The target was a putative tagatose 6-phosphate kinase from Enterobacterales.

Target sequence: MKVGPALTFALREAIFALAQIEQELIAPENRSGCLAVIEEVMLDEPQYWKKYYRTGFNDSLLDIRYSLSDRIRYYWPHSRIKNSVETMMVNLQGVDIPLGMISQYLPKQFERIQSGELSAMPHQLIMDKIYDVLRAYRYGCAE

Starting minibinder sequence: MTPREVVRRVFRRRAESFERFVEENPNILISELMVEALKVDKEAEKEASEQVRKLLREQGLLPPQ

The two are predicted to dock like this:
């Protein structure tokens, strides 16, 4: 378990999982483009990541998506990103998300759906991801 | 008490406050939740840094400021 800024990291993981699910379920012309918007904003405004991420061919895109040094969090207030996230949420509210996709991207949430503790709605999936962080702090785990 | 324990306690307390915020705002837009989570993490980082410095000064490991 991470000590320090775990809330924004859990949100990043949840947003990326839902964006990949959206890409599978929503027609290309209606997709939010959330991950592409994040990449475009960060490439245009590199001040929060340039000192921390690699800057070679394709290396910055890999670090934007997968680096454990989460520099995306400083961009969450950016209006283009906020709007794309909300578009993604609206798109996913309108569909039934297959449990197989949830099991692939959000395995803990899948288990809680199977046990009847959680519904497969996109807002609830994100909130439960946040509660994973809170549960870990409640048990005093730094593991 | 160690600096790591100070950091853990600060972030835990701030996360508990965030939990109350979430419980009080169950229909909050995810885009707004992202902004609030960033605020909480930034404030926790600032407070943790301040408390670690205080601990180190009390232990004689930093000069008075």
């Amino acid at each position: 378990m991470k000590v320090g800024p775990a809330l924004t990291f859990a949100l990043r993981e949840a947003i990326f999982a839902l964006a990949q699910i959206e890409q599978e379920l929503i027609a290309p012309e209606n997709r939010s483009g959330c991950l592409a918007v994040i990449e475009e904003v960060m490439l245009d405004e590199p001040q929060y990541w340039k000192k921390y991420y690699r800057t070679g061919f394709n290396d910055s895109l890999l670090d934007i998506r997968y680096s454990l040094s989460d520099r995306i969090r400083y961009y969450w207030p950016h209006s283009r990103i906020k709007n794309s996230v909300e578009t993604m949420m609206v798109n996913l509210q309108g569909v039934d998300i297959p449990l197989g996709m949830i099991s692939q991207y959000l395995p803990k949430q899948f288990e809680r759906i199977q046990s009847g503790e959680l519904s497969a709605m996109p807002h609830q999936l994100i909130m439960d991801k946040i509660y994973d962080v809170l549960r870990a702090y409640r048990y005093g785990c730094a593991e | 008490m160690t600096p790591r324990e100070v950091v853990r306690r600060v972030f835990r307390r701030r996360a508990e406050s965030f939990e109350r915020f979430v419980e009080e705002n169950p229909n909050i837009l995810i885009s707004e939740l992202m902004v609030e989570a960033l605020k909480v993490d930034k404030e926790a980082e600032k407070e943790a840094s301040e408390q670690v410095r205080k601990l180190l000064r009390e232990q004689g490991l930093l000069p008075p400021q």

All structures and binding outcomes described here were predicted computationally, and none was measured in an experiment.

The first variant, F18E/E45F, sharply reduced predicted binding relative to the starting design, which remained the template. F18, in binder helix 1, had rested against target L7 and I130, while E45, in helix 2, had formed a salt bridge with target R73. The variant could not be placed on the target with confidence. Either a charge introduced among hydrophobic side chains or the loss of the ion pair could have been responsible.

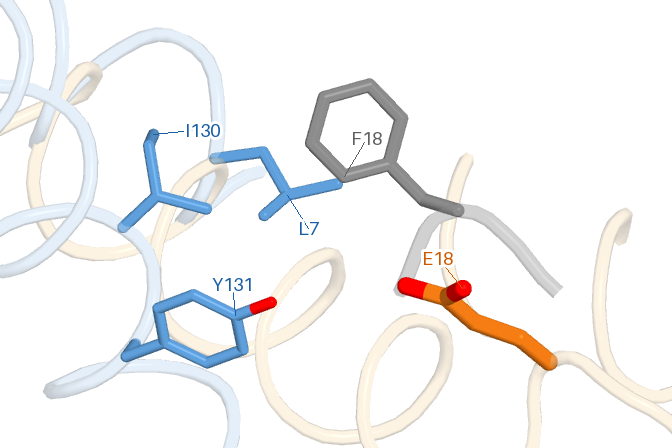
F18E laid onto the template's pose, with the old side chain in gray, the new one in orange and target L7, I130 and Y131 in blue. Only one of the repeated predictions is pictured each time, with dashes for its possible hydrogen bonds; the text counts only contacts that most of the models share.

R8K, in helix 1, was predicted to be neutral and was not kept. The arginine had only grazed target V3, G140 and A142, and the lysine settled against V3. Exchanging one long cationic side chain for another probably mattered little at so peripheral a position.

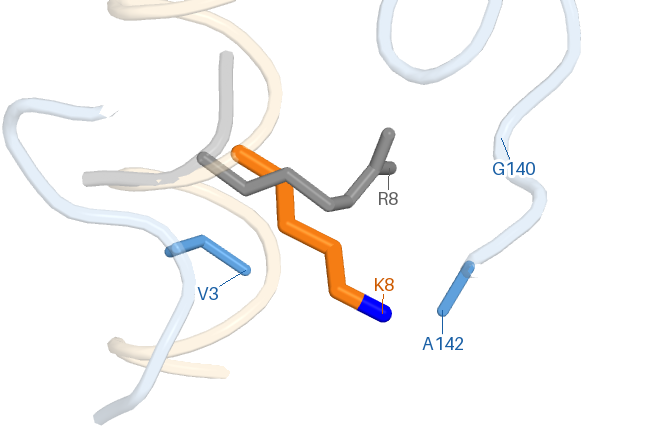
R8K beside target V3, G140 and A142.

With L38Q, in helix 2, predicted binding was essentially unchanged, and the template kept its leucine. L38 had lain against target R73, Y74 and P77, whereas the glutamine met target W76 instead. The new contact may have offset those lost, allowing a polar side chain of similar size to serve here.

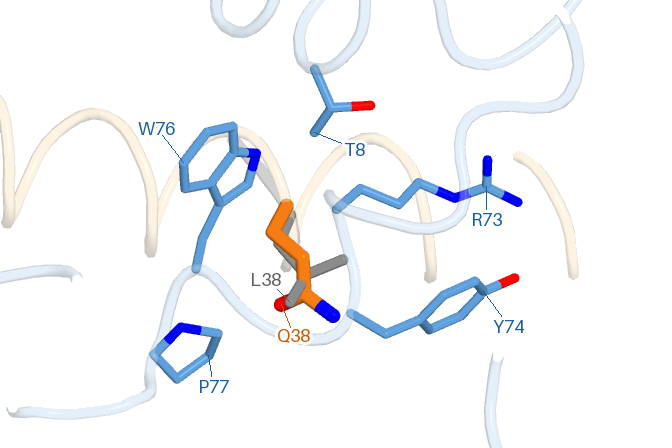
L38Q among target T8, R73, Y74, W76 and P77.

I30N/E45I came out far behind in the prediction and was discarded. I30, at the start of helix 2, had sat among target V85, M89, H123 and I126, with its backbone hydrogen-bonded to target E86. No reliable bound arrangement emerged for the variant. A polar asparagine would be expected to suit that largely hydrophobic pocket poorly. However, this variant, like F18E/E45F, also replaced the binder's salt-bridge partner for target R73 with a hydrophobic residue, so the loss could not be assigned to I30N alone.

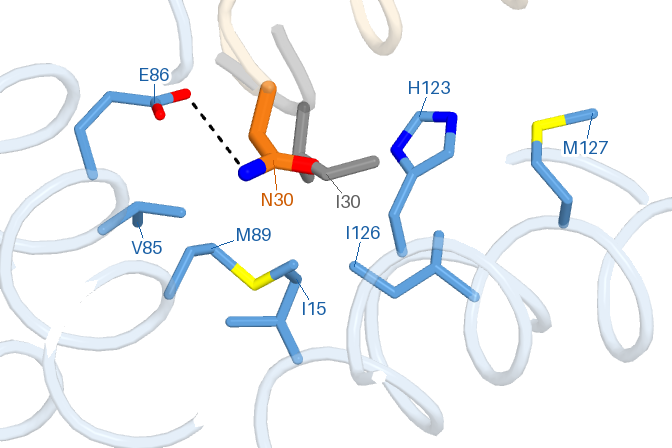
I30N with target I15, V85, E86, M89, H123, I126 and M127.

The helix 1 mutation A15V was predicted to be harmless but brought no gain, and A15 was retained. Alanine and valine both contacted target Y137. The site apparently had room for the branched side chain without offering it an additional partner.

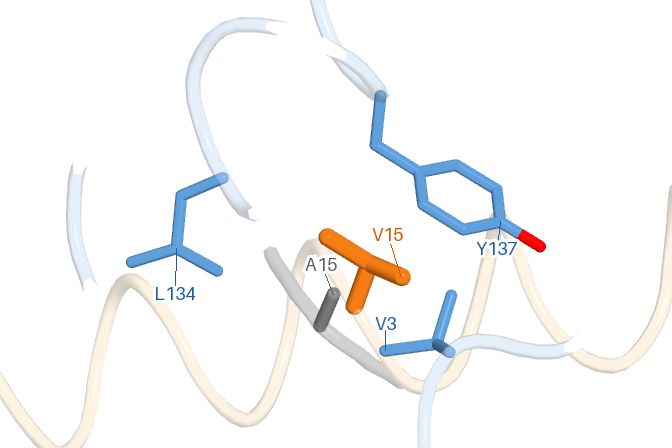
A15V next to target V3, L134 and Y137.

L29F left predicted affinity about level and was not adopted. In the loop between the binder helices, leucine and phenylalanine each leaned on target E86. A larger aromatic surface presumably had little to gain from this acidic neighbor.

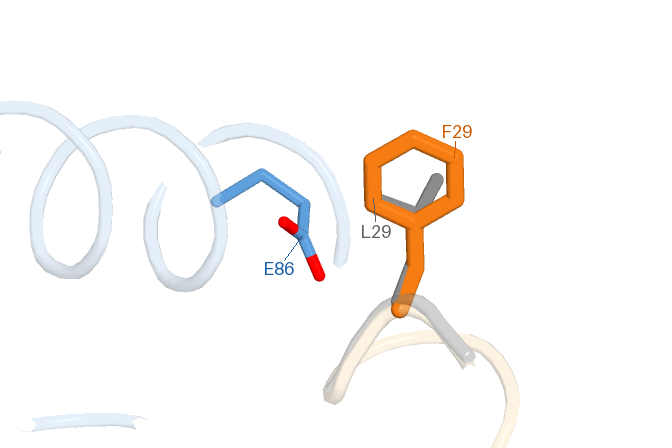
L29F alongside target E86.

Predicted affinity fell with M34Y, so methionine stayed in the template. From helix 2, M34 had reached target I15, W76 and V85. The tyrosine kept W76 but exchanged the others for target T8, L11 and R73. Nearby, binder V35 lost target K82, and binder L38 traded target Y74 for T8. These shifts suggested that a rigid, hydroxyl-bearing ring could not follow the flexible methionine into its hydrophobic recess.

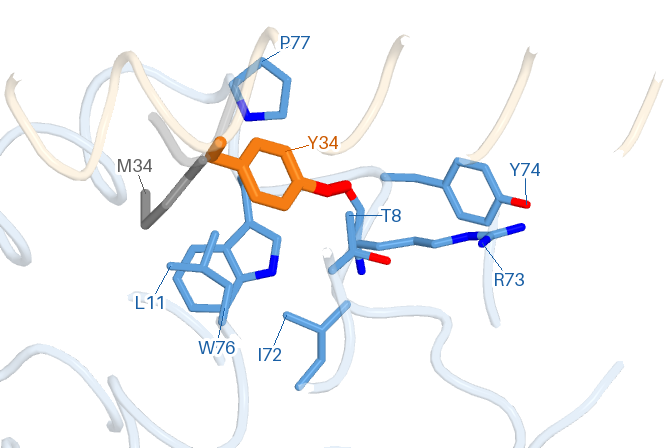
M34Y with surrounding target residues, including T8, L11, R73 and W76.

I30V was neutral in the prediction and was not carried forward. Valine preserved the contacts with target V85, M89 and I126 and the backbone hydrogen bond to target E86. It no longer reached target H123, and binder V22 lost target Y131. The pocket thus seemed to tolerate a slightly smaller side chain that was still branched and hydrophobic.

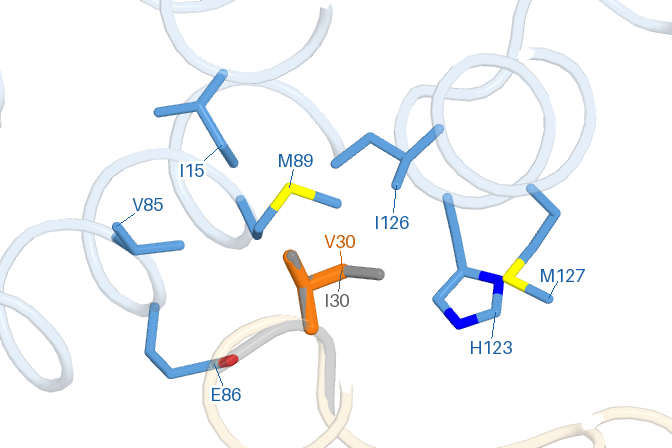
I30V amid target I15, V85, E86, M89, H123, I126 and M127.

F18V made no appreciable difference to predicted binding, and the template kept F18. Valine maintained the contact with target L7 and touched L134 in place of I130. Binder R12 shifted its packing from target Y137 to C141, and binder D41 lost its hydrogen bond to the backbone of target T8. An aromatic ring appeared dispensable at position 18, at least when another nonpolar group faced this patch.

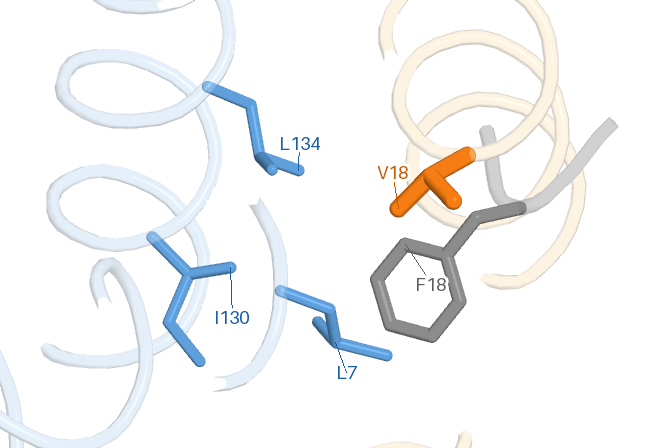
F18V facing target L7, I130 and L134.

Predicted affinity rose with D41E, in helix 2, and this variant became the template. The aspartate had contacted target P5 and T8, hydrogen-bonding to both the side chain and the backbone of T8. Glutamate kept these interactions, added contact with target L7 and formed further hydrogen bonds to the backbone of A6 and L7, although binder F18 lost target I130. In this setting, the extra methylene probably let the carboxylate reach backbone amides near the start of the target helix, a favorable place for a negative charge.

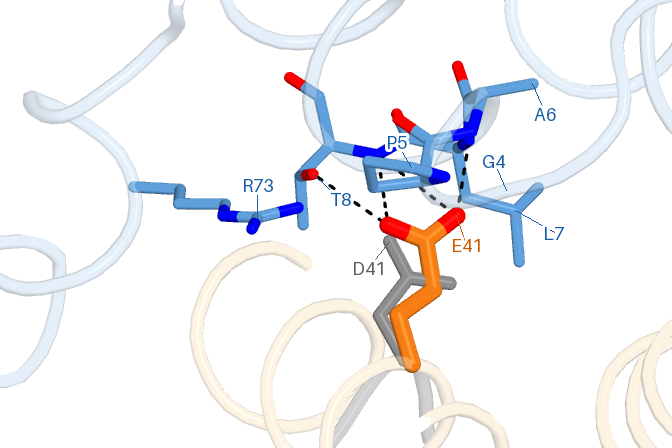
D41E near target G4, P5, A6, L7, T8 and R73.

On the new template, V7L was predicted to be neutral and was set aside. V7, in helix 1, had rested on target V3, which the longer leucine only brushed. Binder R12 gained contact with target C141, while binder E41 lost its packing against target T8. A close fit between position 7 and target V3 did not appear essential.

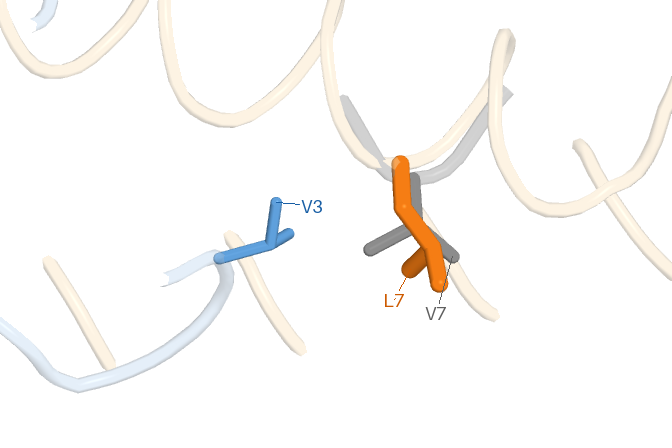
V7L adjacent to target V3.

A44E was predicted to be beneficial and joined D41E in the template. The alanine, in helix 2, had made no lasting contact with the target. Glutamate lay against target K2 and V3 and hydrogen-bonded to the backbone of V3 and G4. Binder F11, A15 and A37 gained contacts with target K2, V3 and L7, respectively, while E41 gave up its packing on L7 and its bonds to the L7 and T8 backbone. A new carboxylate anchor on the target's N-terminal segment seemingly outweighed these losses.

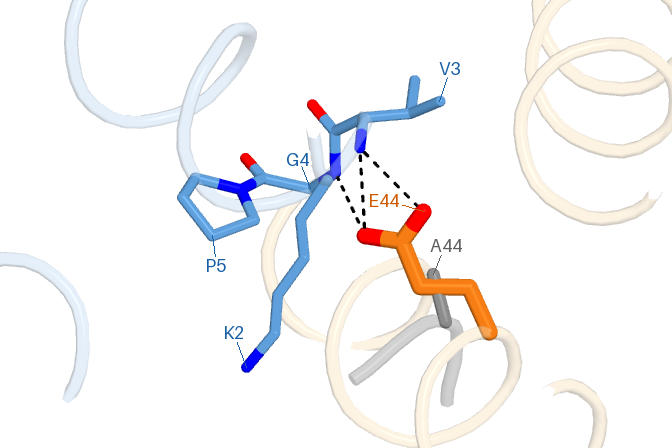
A44E with target K2, V3, G4 and P5.

The double mutation F11S/E23Y, in helix 1, came out ahead in the prediction, and both changes entered the template. F11 had lain against target M1 and K2, whereas serine hydrogen-bonded to the backbone of target V3 and contacted Y137. Position 23 stayed at the margin, with glutamate skimming target Y131 and R138 and tyrosine skimming only Y131. Binder E41 regained packing and a hydrogen bond with target T8, and binder V7 met target K2, but binder M34, A37 and V40 lost target K82, L7 and V3, respectively. The contacts pointed to the small, polar serine as the likelier contributor, although neither mutation was tested alone.

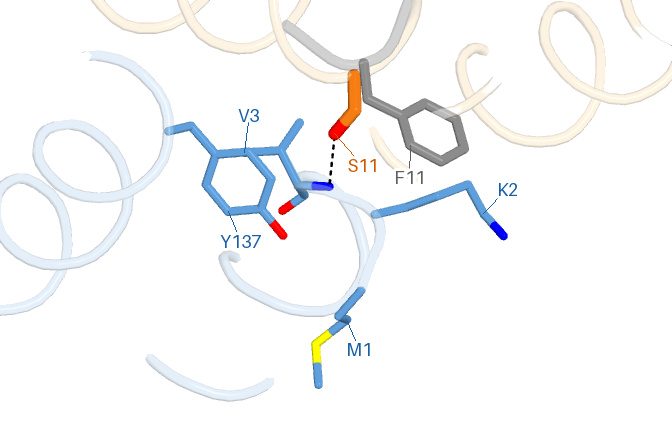
F11S beside target M1, K2, V3 and Y137.

S11M was predicted to be deleterious, and serine was retained. Methionine touched target K2, V3 and Y137 but could not reproduce the hydroxyl's bond to the V3 backbone. Binder V40 gained target G4, yet binder V7 lost target K2, A15 lost target Y137, and E41 lost its hydrogen bond to target T8. Because Y23 was present in both designs, this comparison isolated position 11, where a small hydrogen-bonding residue appeared to fit better than hydrophobic bulk.

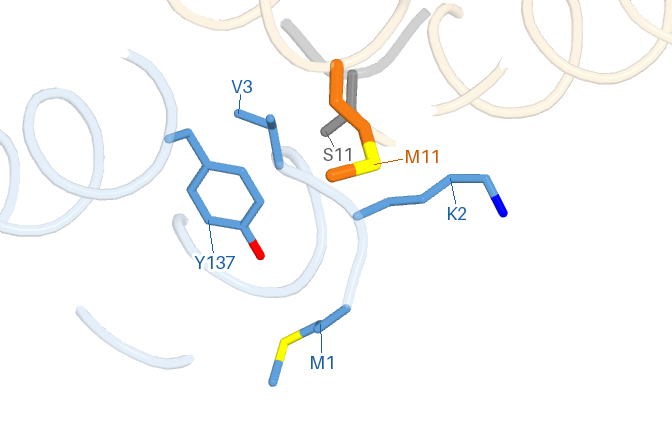
S11M among target M1, K2, V3 and Y137.

Predicted binding was reduced by L29S/E44A, which was not kept. S29 retained little of the leucine's contact with target E86, and A44 lost the glutamate's hold on target K2, V3 and G4. Binder E32 also lost its salt bridge with target K82, and E41 disengaged from target T8, while binder I28, M34 and V40 picked up contacts elsewhere. The earlier gain from A44E made its reversal the more plausible cause, though a contribution from L29S could not be excluded.

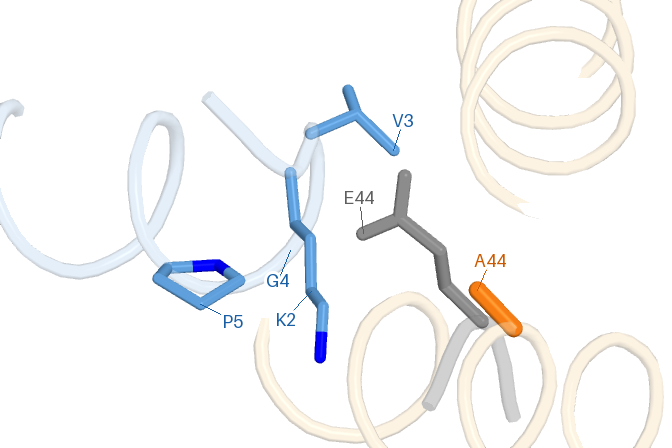
E44A opposite target K2, V3, G4 and P5.

The reversion E41D left predicted binding about the same, and the template kept E41. Aspartate preserved the contacts with target G4, P5 and R73, including the salt bridge that E41 had by then formed with R73, but did not reach target T8. Binder M34 and E45 gained contacts with target K82 and K2, respectively. The earlier advantage of glutamate therefore seemed to depend on context, perhaps fading once E44 and S11 also held the target's N-terminal backbone.

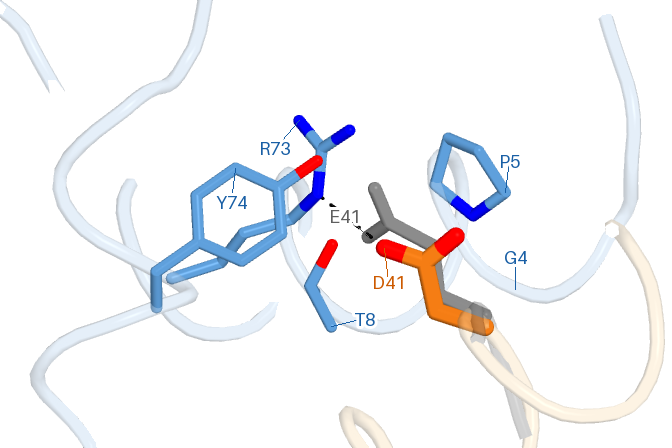
E41D near target G4, P5, T8, R73 and Y74.

The best design overall carried F11S/E23Y/D41E/A44E. Its predicted binding was greatly improved over that of the starting design, and its interface was modelled with confidence.

Final minibinder sequence: MTPREVVRRVSRRRAESFERFVYENPNILISELMVEALKVEKEEEKEASEQVRKLLREQGLLPPQ

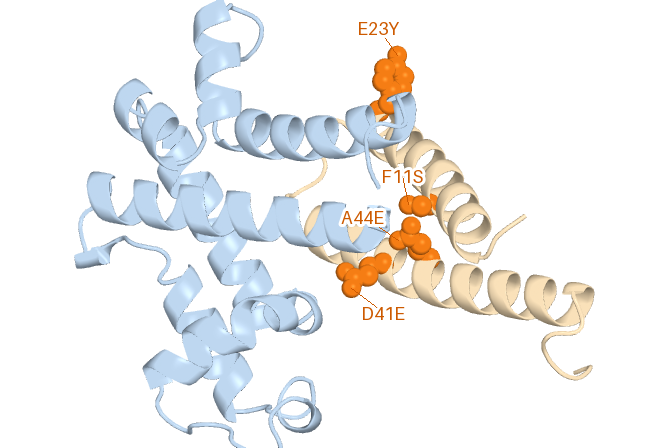
The final complex, with the target in pale blue, the binder in pale orange and the side chains changed by F11S/E23Y/D41E/A44E as orange spheres.

Taken together, the predictions favored a binder that combined hydrogen bonds to the target's N-terminal segment with nonpolar packing against its helices. The polar side was best served by glutamate at binder position 44, bonded to the backbone of target V3 and G4, and by a small hydroxyl-bearing residue at position 11. An acidic residue at position 41 suited target T8 and R73, with glutamate ahead of or level with aspartate, depending on its neighbors. On the nonpolar side, the models supported a flexible methionine at position 34 against target I15, W76 and V85, isoleucine or valine at position 30 against target V85, M89 and I126, and phenylalanine or valine at position 18 beside target L7. Salt bridges from binder R4, E19, E32 and E45 to target E143, R138, K82 and K2, respectively, completed the modelled interface, although none was tested in isolation.

The single mutations tried at binder positions 7, 8, 15, 29 and 38 offered no predicted gain. The predictions disfavored a bulky hydrophobic residue at position 11, tyrosine at position 34 and removal of the carboxylate at position 44. They weighed most heavily against variants that paired a charged or polar residue at position 18 or 30 with a hydrophobic replacement for E45.